Engineer: The target is a bacterial GIY-YIG domain-containing protein, possibly just one domain of it: MPHFVYILECADGSLYTGSTNDLEKRLHKHNNLKSGAHYTKIRRPVTLVYSETVTTFAEARAREAEIKRLDREKKLALVASALTPRL

The starting binder is a nanobody: QWQLVESGGGLVQAGGSLRLSCTASGFIFEVNAMAWYRQTAGNEREWVAFILVHGSTLYAKSVKGRFTISRDNAKNTVYLQMNSLKPEDTAVYYCATLLLDSKGKQEMHWGQGTPVTVSS

Here is the predicted structure of the unmutated complex.
Amino acid sequence: MPHFVYILECADGSLYTGSTNDLEKRLHKHNNLKSGAHYTKIRRPVTLVYSETVTTFAEARAREAEIKRLDREKKLALVASALTPRL
Amino acid sequence: QWQLVESGGGLVQAGGSLRLSCTASGFIFEVNAMAWYRQTAGNEREWVAFILVHGSTLYAKSVKGRFTISRDNAKNTVYLQMNSLKPEDTAVYYCATLLLDSKGKQEMHWGQGTPVTVSS
């Protein structure tokens, strides 16, 4: 079962980092449900702008923490790197 | 079926300005990001700037402060305002869009390109 590490752009332009084993359900919670995270609930709608997969829960937590430590410009550079195809 | 159509390229003298436009047509769902790339002969496409659906932007170091990306979501159009142009900016400029679905699948779509020539 894959784990996702992701970045959302919130309505105010802020960036939210998370991880989940079910990206579709988690995005639905962020945008629609009271069980969603407080940060994103008050900044709806939120849009997925980055995702990557990892194999274990421990890897997902470590990668999520790594991305959270990035400042805004580095988070956006990570998003931009996903837009650059490799030859 | 989608099309990306770039326009606004041309010949301009160094120090001048151009405004590129790119309209995405034939789709009815969200575009997660729109970006500009450029390519010189014999080289790979290089990223220039991108803009996210809620307006977050990032620029390549070589264009920061001279180029401005903007978007009009109602028209599915992205713009690149290029000021203080240099001969090094001579390239074919490509618009690109990213679709990223709720299952983590990515699709990237490219326009045909619009040539820009900056003469010294």

Where do they meet?

Analyst: Numbering runs sequentially along each chain, not by an antibody scheme. The binder's CDR2 sits against target Glu9 and Thr47, both in strands. CDR3 covers target Leu48 to Tyr50 and reaches Glu24 on a helix. A largely hydrophobic target stretch, from helical Leu76 to the loop ending at Leu87, meets both CDRs and the framework. All structures and effects here come from computation, not from experiment.

Engineer: The starting design is our reference until something improves on it. What does E30L/L52I do?

Analyst: Binder Glu30 in CDR1 has no stable contact, while Leu52 in CDR2 rests against target Glu9 and Val49. Predicted affinity is lower with the pair. Ile52 keeps both partners and Leu30 gains none, though binder Ser102 stops packing against target Glu24. The contacts do not reveal which substitution is responsible.

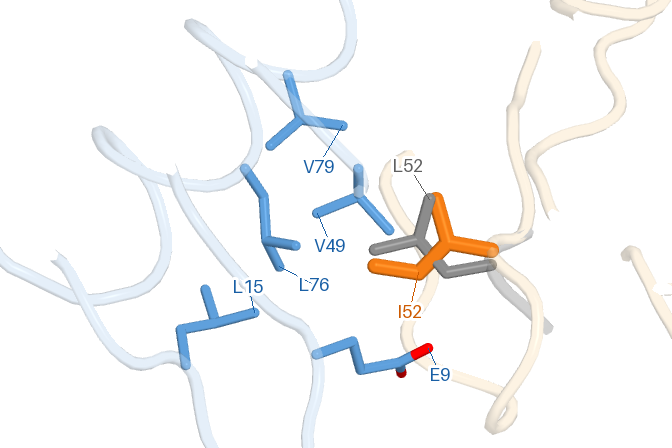
L52I is shown near target Glu9 and Val49, with the old side chain gray, the new one orange and target residues blue. In every panel, a dashed line is a polar contact in that particular model; the text follows the consensus of the predictions, so the two can differ.

Engineer: What about F50I in CDR2?

Analyst: Binder Phe50 lies across target Leu76, Val79, Ala80 and Leu83. This substitution lowers predicted affinity. Ile50 reaches only Ala80 and Leu83, so the smaller side chain probably covers this hydrophobic patch less well. Elsewhere, binder Leu98 gains target Ala82, and binder Asn32 loses its hydrogen bond to target Leu48.

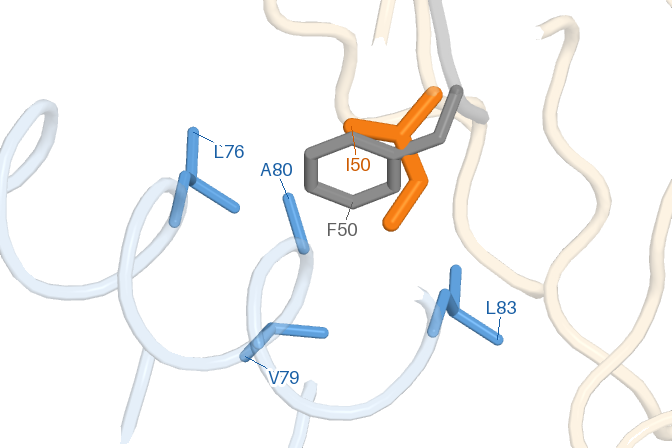
F50I is shown with target Leu76, Val79, Ala80 and Leu83.

Engineer: And S102W in CDR3?

Analyst: Binder Ser102 sits against target Glu24, and their backbones share a hydrogen bond. Predicted affinity comes out lower. Tryptophan still touches Glu24, but the bond is gone, suggesting that its bulk displaces the loop's backbone.

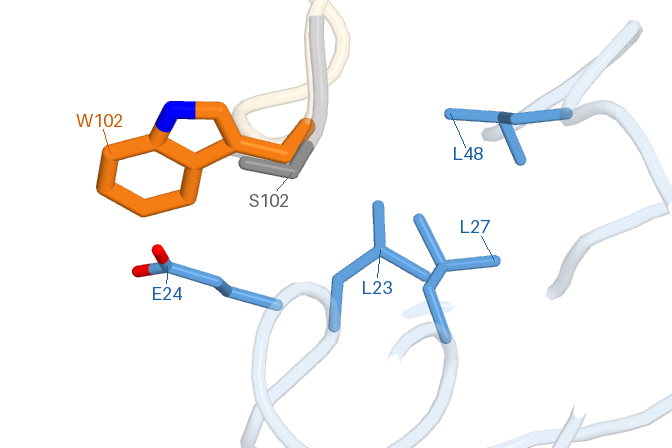
S102W appears beside target Leu23, Glu24 and Leu27.

Engineer: How does K105R fare in the same loop?

Analyst: Binder Lys105 makes no lasting contact with the target. Predicted affinity is essentially unchanged, and the reference stays. Arginine finds no partner either, as might be expected when one positive side chain replaces another away from the interface.

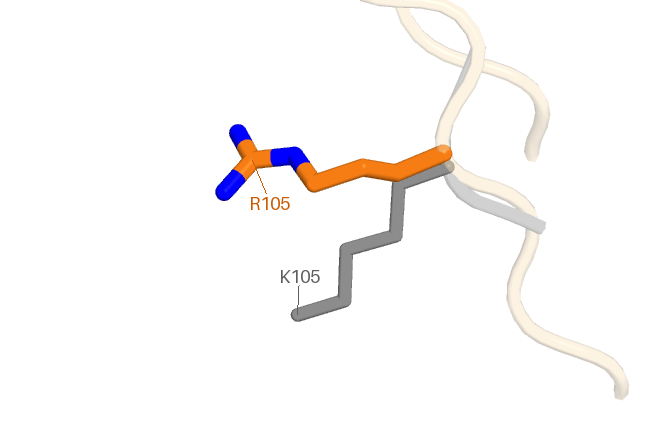
K105R is shown with no target residue near enough to draw.

Engineer: What happens with G55Q?

Analyst: Binder Gly55 in CDR2 hydrogen-bonds through its backbone to target Glu9. There is little change in predicted affinity, so glycine is retained. Gln55 only grazes Glu9, while binder Leu100 picks up target Ser51. Either the lost bond matters little or the new packing offsets it.

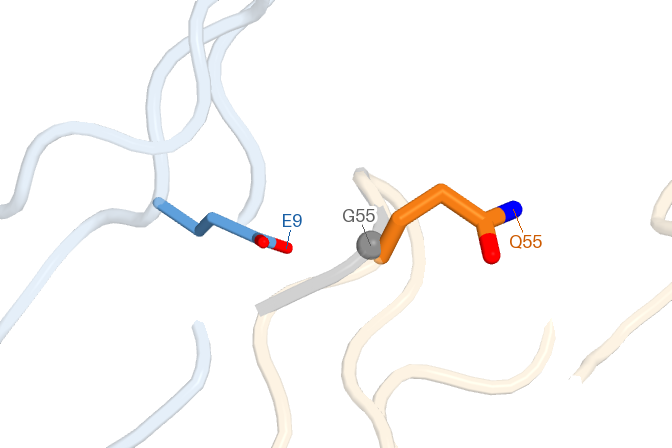
G55Q is drawn next to target Glu9.

Engineer: And N32M/G55K?

Analyst: Besides that glycine, this replaces binder Asn32 in CDR1, which bonds to the backbone of target Leu48. Together they give lower predicted affinity. Met32 has no persistent contact and Lys55 only brushes target Glu9. Losing both hydrogen bonds may be the cost, but the substitutions cannot be judged separately.

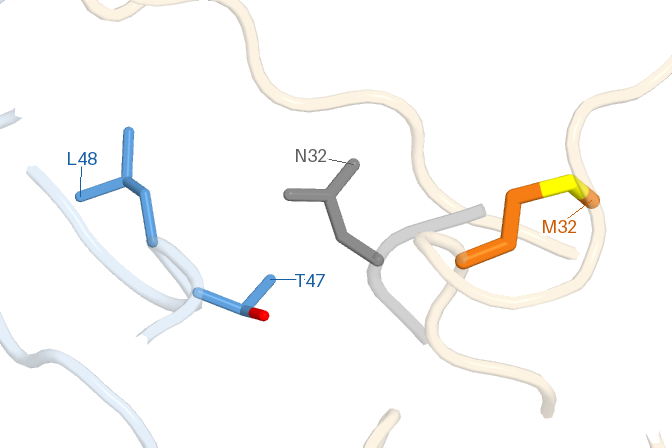
N32M is shown near target Thr47 and Leu48.

Engineer: What does H54V change?

Analyst: Binder His54 in CDR2 nestles against target Glu9, Cys10 and Ala11. Its backbone bonds to Glu9, and its ring to target Thr47 and the Pro45 backbone. With valine, predicted affinity is lower. Val54 keeps the backbone bond and touches target Glu9, Ala11 and Gly13, but cannot make the ring's hydrogen bonds, a likely cause. Binder Asn32 and Gly55 also lose their bonds, although Gln106 gains one to target Ser51.

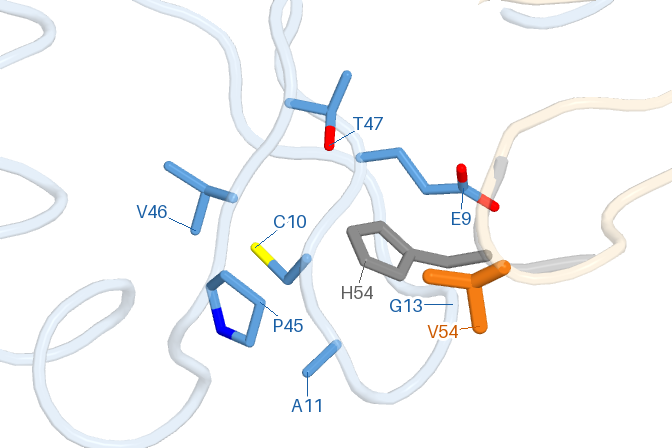
H54V appears among target Glu9, Ala11, Pro45 and Thr47.

Engineer: How about S56G/L98G?

Analyst: Binder Ser56 in CDR2 hydrogen-bonds to target Glu9, Arg72 and the Gly13 backbone, and binder Leu98 in CDR3 leans on target Leu83. The result is lower predicted affinity. Both glycines hardly reach the target, and binder Val53 and His54 lose their contacts with target Thr47. Removing the side chains probably sacrifices bonds and packing, and may loosen the loops.

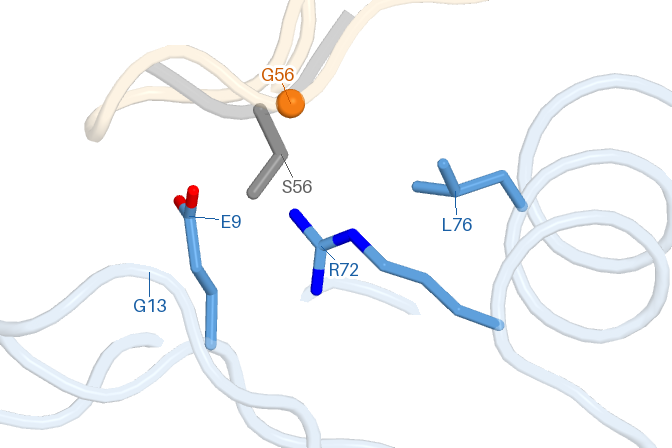
S56G is shown with target Glu9, Gly13 and Arg72.

Engineer: What comes of N32V/H54S?

Analyst: These replace binder Asn32, bonded to target Leu48, and binder His54, bridging target Glu9, Pro45 and Thr47. Predicted affinity is far lower. Val32 makes no stable contact, and Ser54 engages only Glu9. Binder Gly55 and Ser56 lose their backbone bonds to Glu9, and Ser56 its bond to target Gly13, so the disruption seems to spread along CDR2.

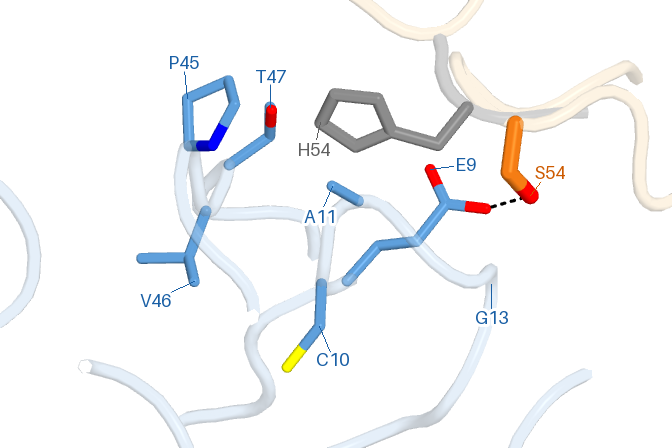
H54S is drawn with target Glu9, Pro45 and Thr47.

Engineer: The reference is still the starting design. What does V53P do to it?

Analyst: Binder Val53 in CDR2 touches target Thr47 and bonds through its backbone to target Glu9. Predicted affinity is higher, and this becomes the reference. Pro53 gives up that bond but packs against target Thr47 and Val49. Binder Gln106 gains a bond to the target Ser51 backbone, while binder Asn32 loses its own to target Leu48. Proline restricts the backbone and may hold the loop in a shape that suits the site.

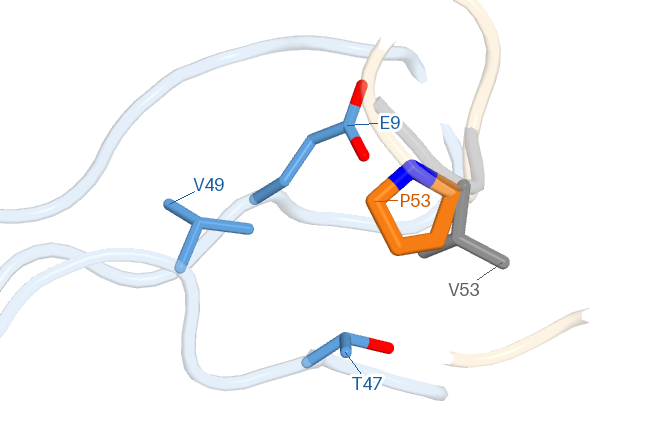
V53P appears beside target Glu9, Thr47 and Val49.

Engineer: How does F50I behave on this reference?

Analyst: Binder Phe50 still covers target Leu76, Val79, Ala80 and Leu83. This time predicted affinity is about level, and phenylalanine stays. Ile50 misses Leu76 but now keeps Val79, which may explain the difference from the earlier round. A substitution's effect can depend on the rest of the design.

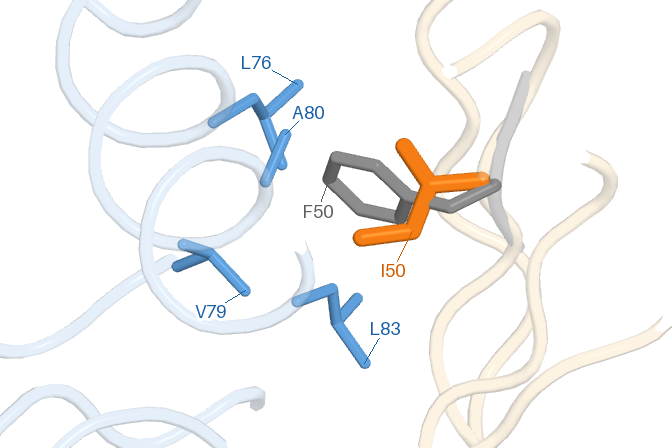
F50I is drawn against target Leu76, Val79, Ala80 and Leu83.

Engineer: And H54F/D101L?

Analyst: Binder His54 lies against target Glu9 to Ala11 and bonds to target Thr47, while binder Asp101 in CDR3 skims target Leu23 and Leu48. The pair has lower predicted affinity. Phe54 packs broadly, including against target Pro45 and Thr47, but its ring lacks histidine's hydrogen bonding. Leu101 has no steady partner, and binder Tyr37 loses a bond to target Thr84. Packing may be a poor replacement for polar contacts here, though D101L could contribute.

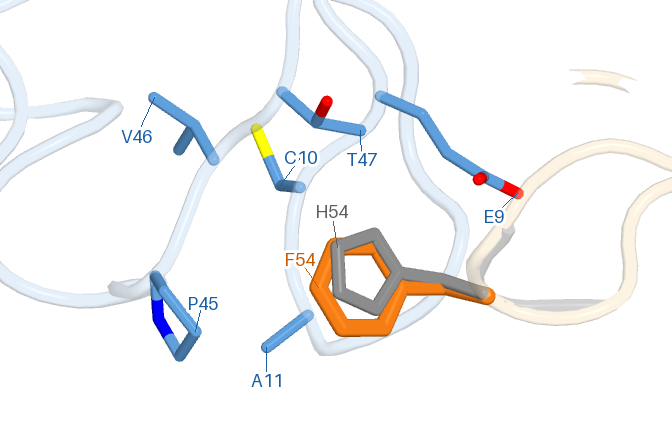
H54F is shown among target Glu9, Cys10, Ala11, Pro45 and Thr47.

Engineer: What about A33T/L98Y?

Analyst: Binder Ala33 in CDR1 has no regular contact, and Leu98 rests on target Leu83. These substitutions yield higher predicted affinity, and both join the reference. Thr33 lightly touches target Val49 and Leu83, and Tyr98 stays on Leu83. Binder Leu100 gains target Ser51, while binder Tyr37 loses its bond to target Thr84. The larger side chains may fill space around Leu83, but the contacts change too little to establish that.

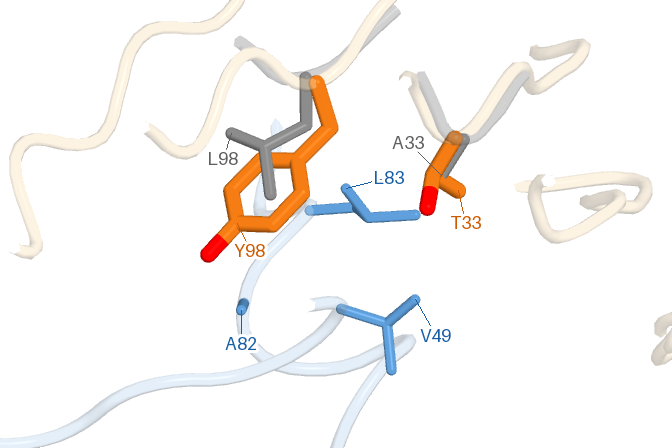
A33T/L98Y appears with target Val49, Ala82 and Leu83.

Engineer: What follows from F50Y/L100W?

Analyst: Binder Phe50 occupies the target patch from Leu76 to Leu83, and binder Leu100 in CDR3 lies along the target strand from Leu48 to Ser51. Predicted affinity moves higher, so both are carried forward. Each new residue keeps the old packing and adds a hydrogen bond to the target backbone: binder Tyr50 to Leu76, and Trp100 to Val49. Trp100 also reaches target Ala82. Binder Gln106 switches its bond from target Ser51 to Ala82, and binder Met108 leaves target Leu83. Aromatic rings bearing a hydrogen-bond donor plausibly suit these surfaces, though neither substitution can be credited alone.

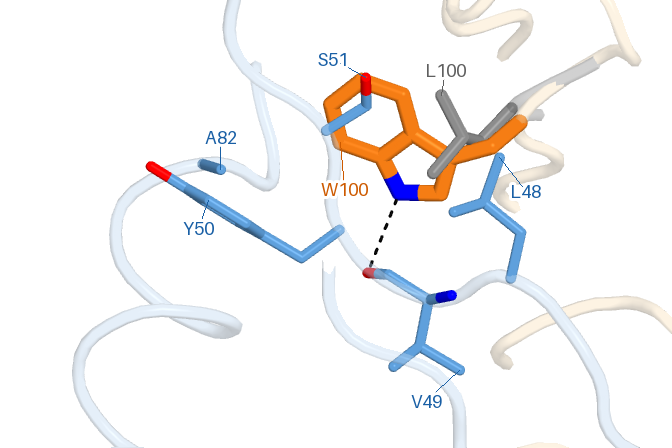
L100W is shown with target Leu48 to Ser51 and Ala82.

Engineer: How does S102N/G104N turn out?

Analyst: Binder Ser102 has its backbone bond to target Glu24, and binder Gly104 just brushes target Leu23 and Ser51. Predicted affinity is much lower. Asn104 gains packing against target Phe4 and a bond to Ser51, but Asn102 loses hold of Glu24. That loss may outweigh the gains, or the loop may need glycine's flexibility.

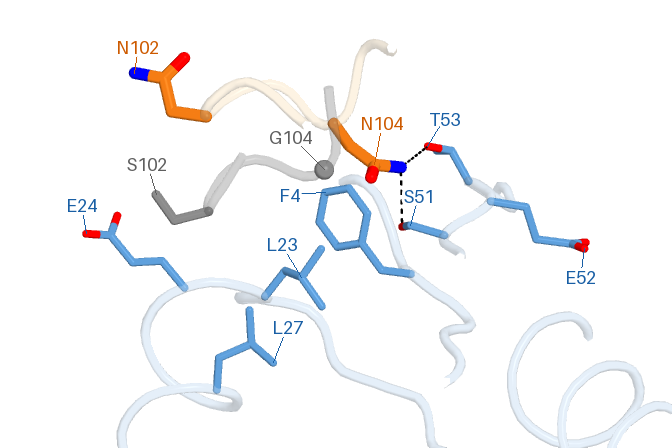
S102N/G104N is drawn near target Phe4, Leu23, Glu24 and Ser51.

Engineer: And S56T/W100I?

Analyst: Binder Ser56 bonds to target Glu9, Gly13 and Arg72, while binder Trp100 spans the target's Val49 strand and Ala82. The combination lowers predicted affinity. Thr56 keeps Glu9 and touches target Leu76, but drops the other bonds. Ile100 retains the strand packing without the Val49 bond or Ala82 contact, and binder Gln106 loses its bond to Ala82. Lost hydrogen bonding at either site could explain it.

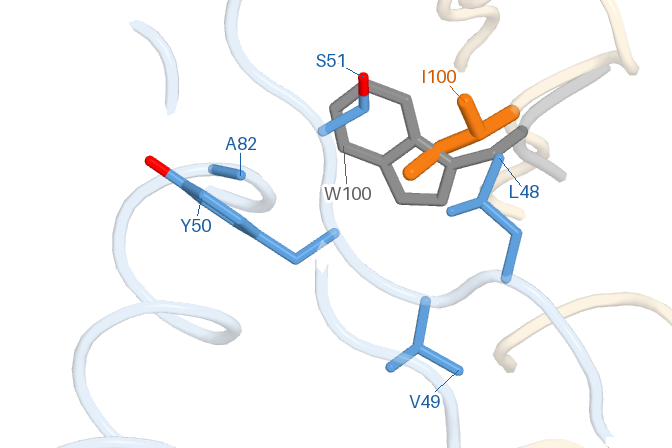
W100I appears alongside target Leu48 to Ser51 and Ala82.

Engineer: What does H54A/M108L do?

Analyst: Binder His54 links target Glu9, Pro45 and Thr47, and binder Met108 in CDR3 now lies against target Pro85 and Arg86. Predicted affinity is lower by a wide margin. Ala54 keeps only target Glu9 and Ala11, and Leu108 only Pro85. The missing histidine bonds are again a likely cause, perhaps compounded by M108L.

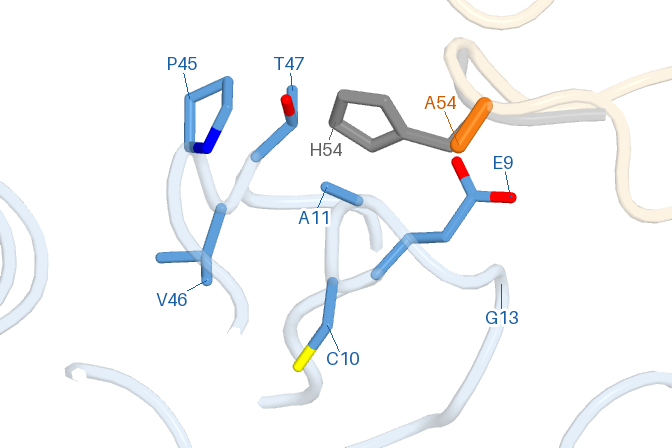
H54A is shown with target Glu9, Ala11, Pro45 and Thr47.

Engineer: Which design is best overall?

Analyst: The one carrying A33T/F50Y/V53P/L98Y/L100W. Its predicted affinity is far higher than the starting design's, and its interface is modelled with confidence. Its sequence is: QWQLVESGGGLVQAGGSLRLSCTASGFIFEVNTMAWYRQTAGNEREWVAYILPHGSTLYAKSVKGRFTISRDNAKNTVYLQMNSLKPEDTAVYYCATYLWDSKGKQEMHWGQGTPVTVSS

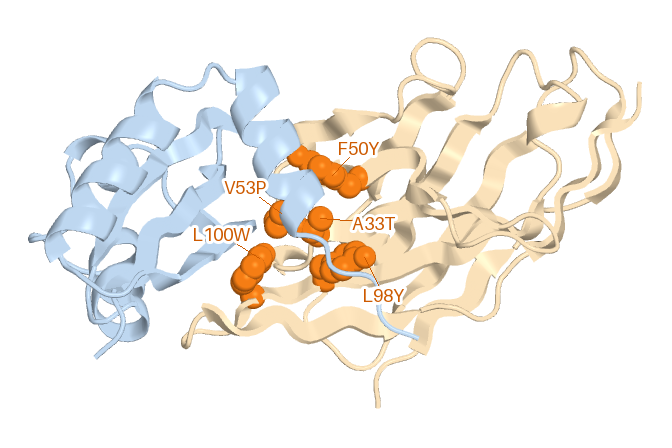
The whole final complex is shown with the target pale blue, the binder pale orange and side chains that differ from the start as orange spheres.

Engineer: So what does this target want from a binder?

Analyst: The predictions favor a polar CDR2 grip around target Glu9. Binder His54 bonds to target Pro45 and Thr47, binder Ser56 to target Glu9, Gly13 and Arg72, and proline at binder position 53 probably steadies the loop.

On the hydrophobic surfaces they favor large aromatics: binder Tyr50 on the target's Leu76 helix and Trp100 on its Val49 strand, each bonding to the backbone, plus Tyr98 beside Thr33 at target Leu83. These arrive in pairs, so their individual shares are uncertain. They also favor keeping binder Ser102 and Gly104 small, with the backbone bond to target Glu24 intact.

Avoid replacing binder His54, Ser56 or Ser102, since every round that does so has lower predicted affinity, although Ser56 never changes alone. Isoleucine at binder position 50 is neutral at best, and K105R and G55Q offer no predicted gain.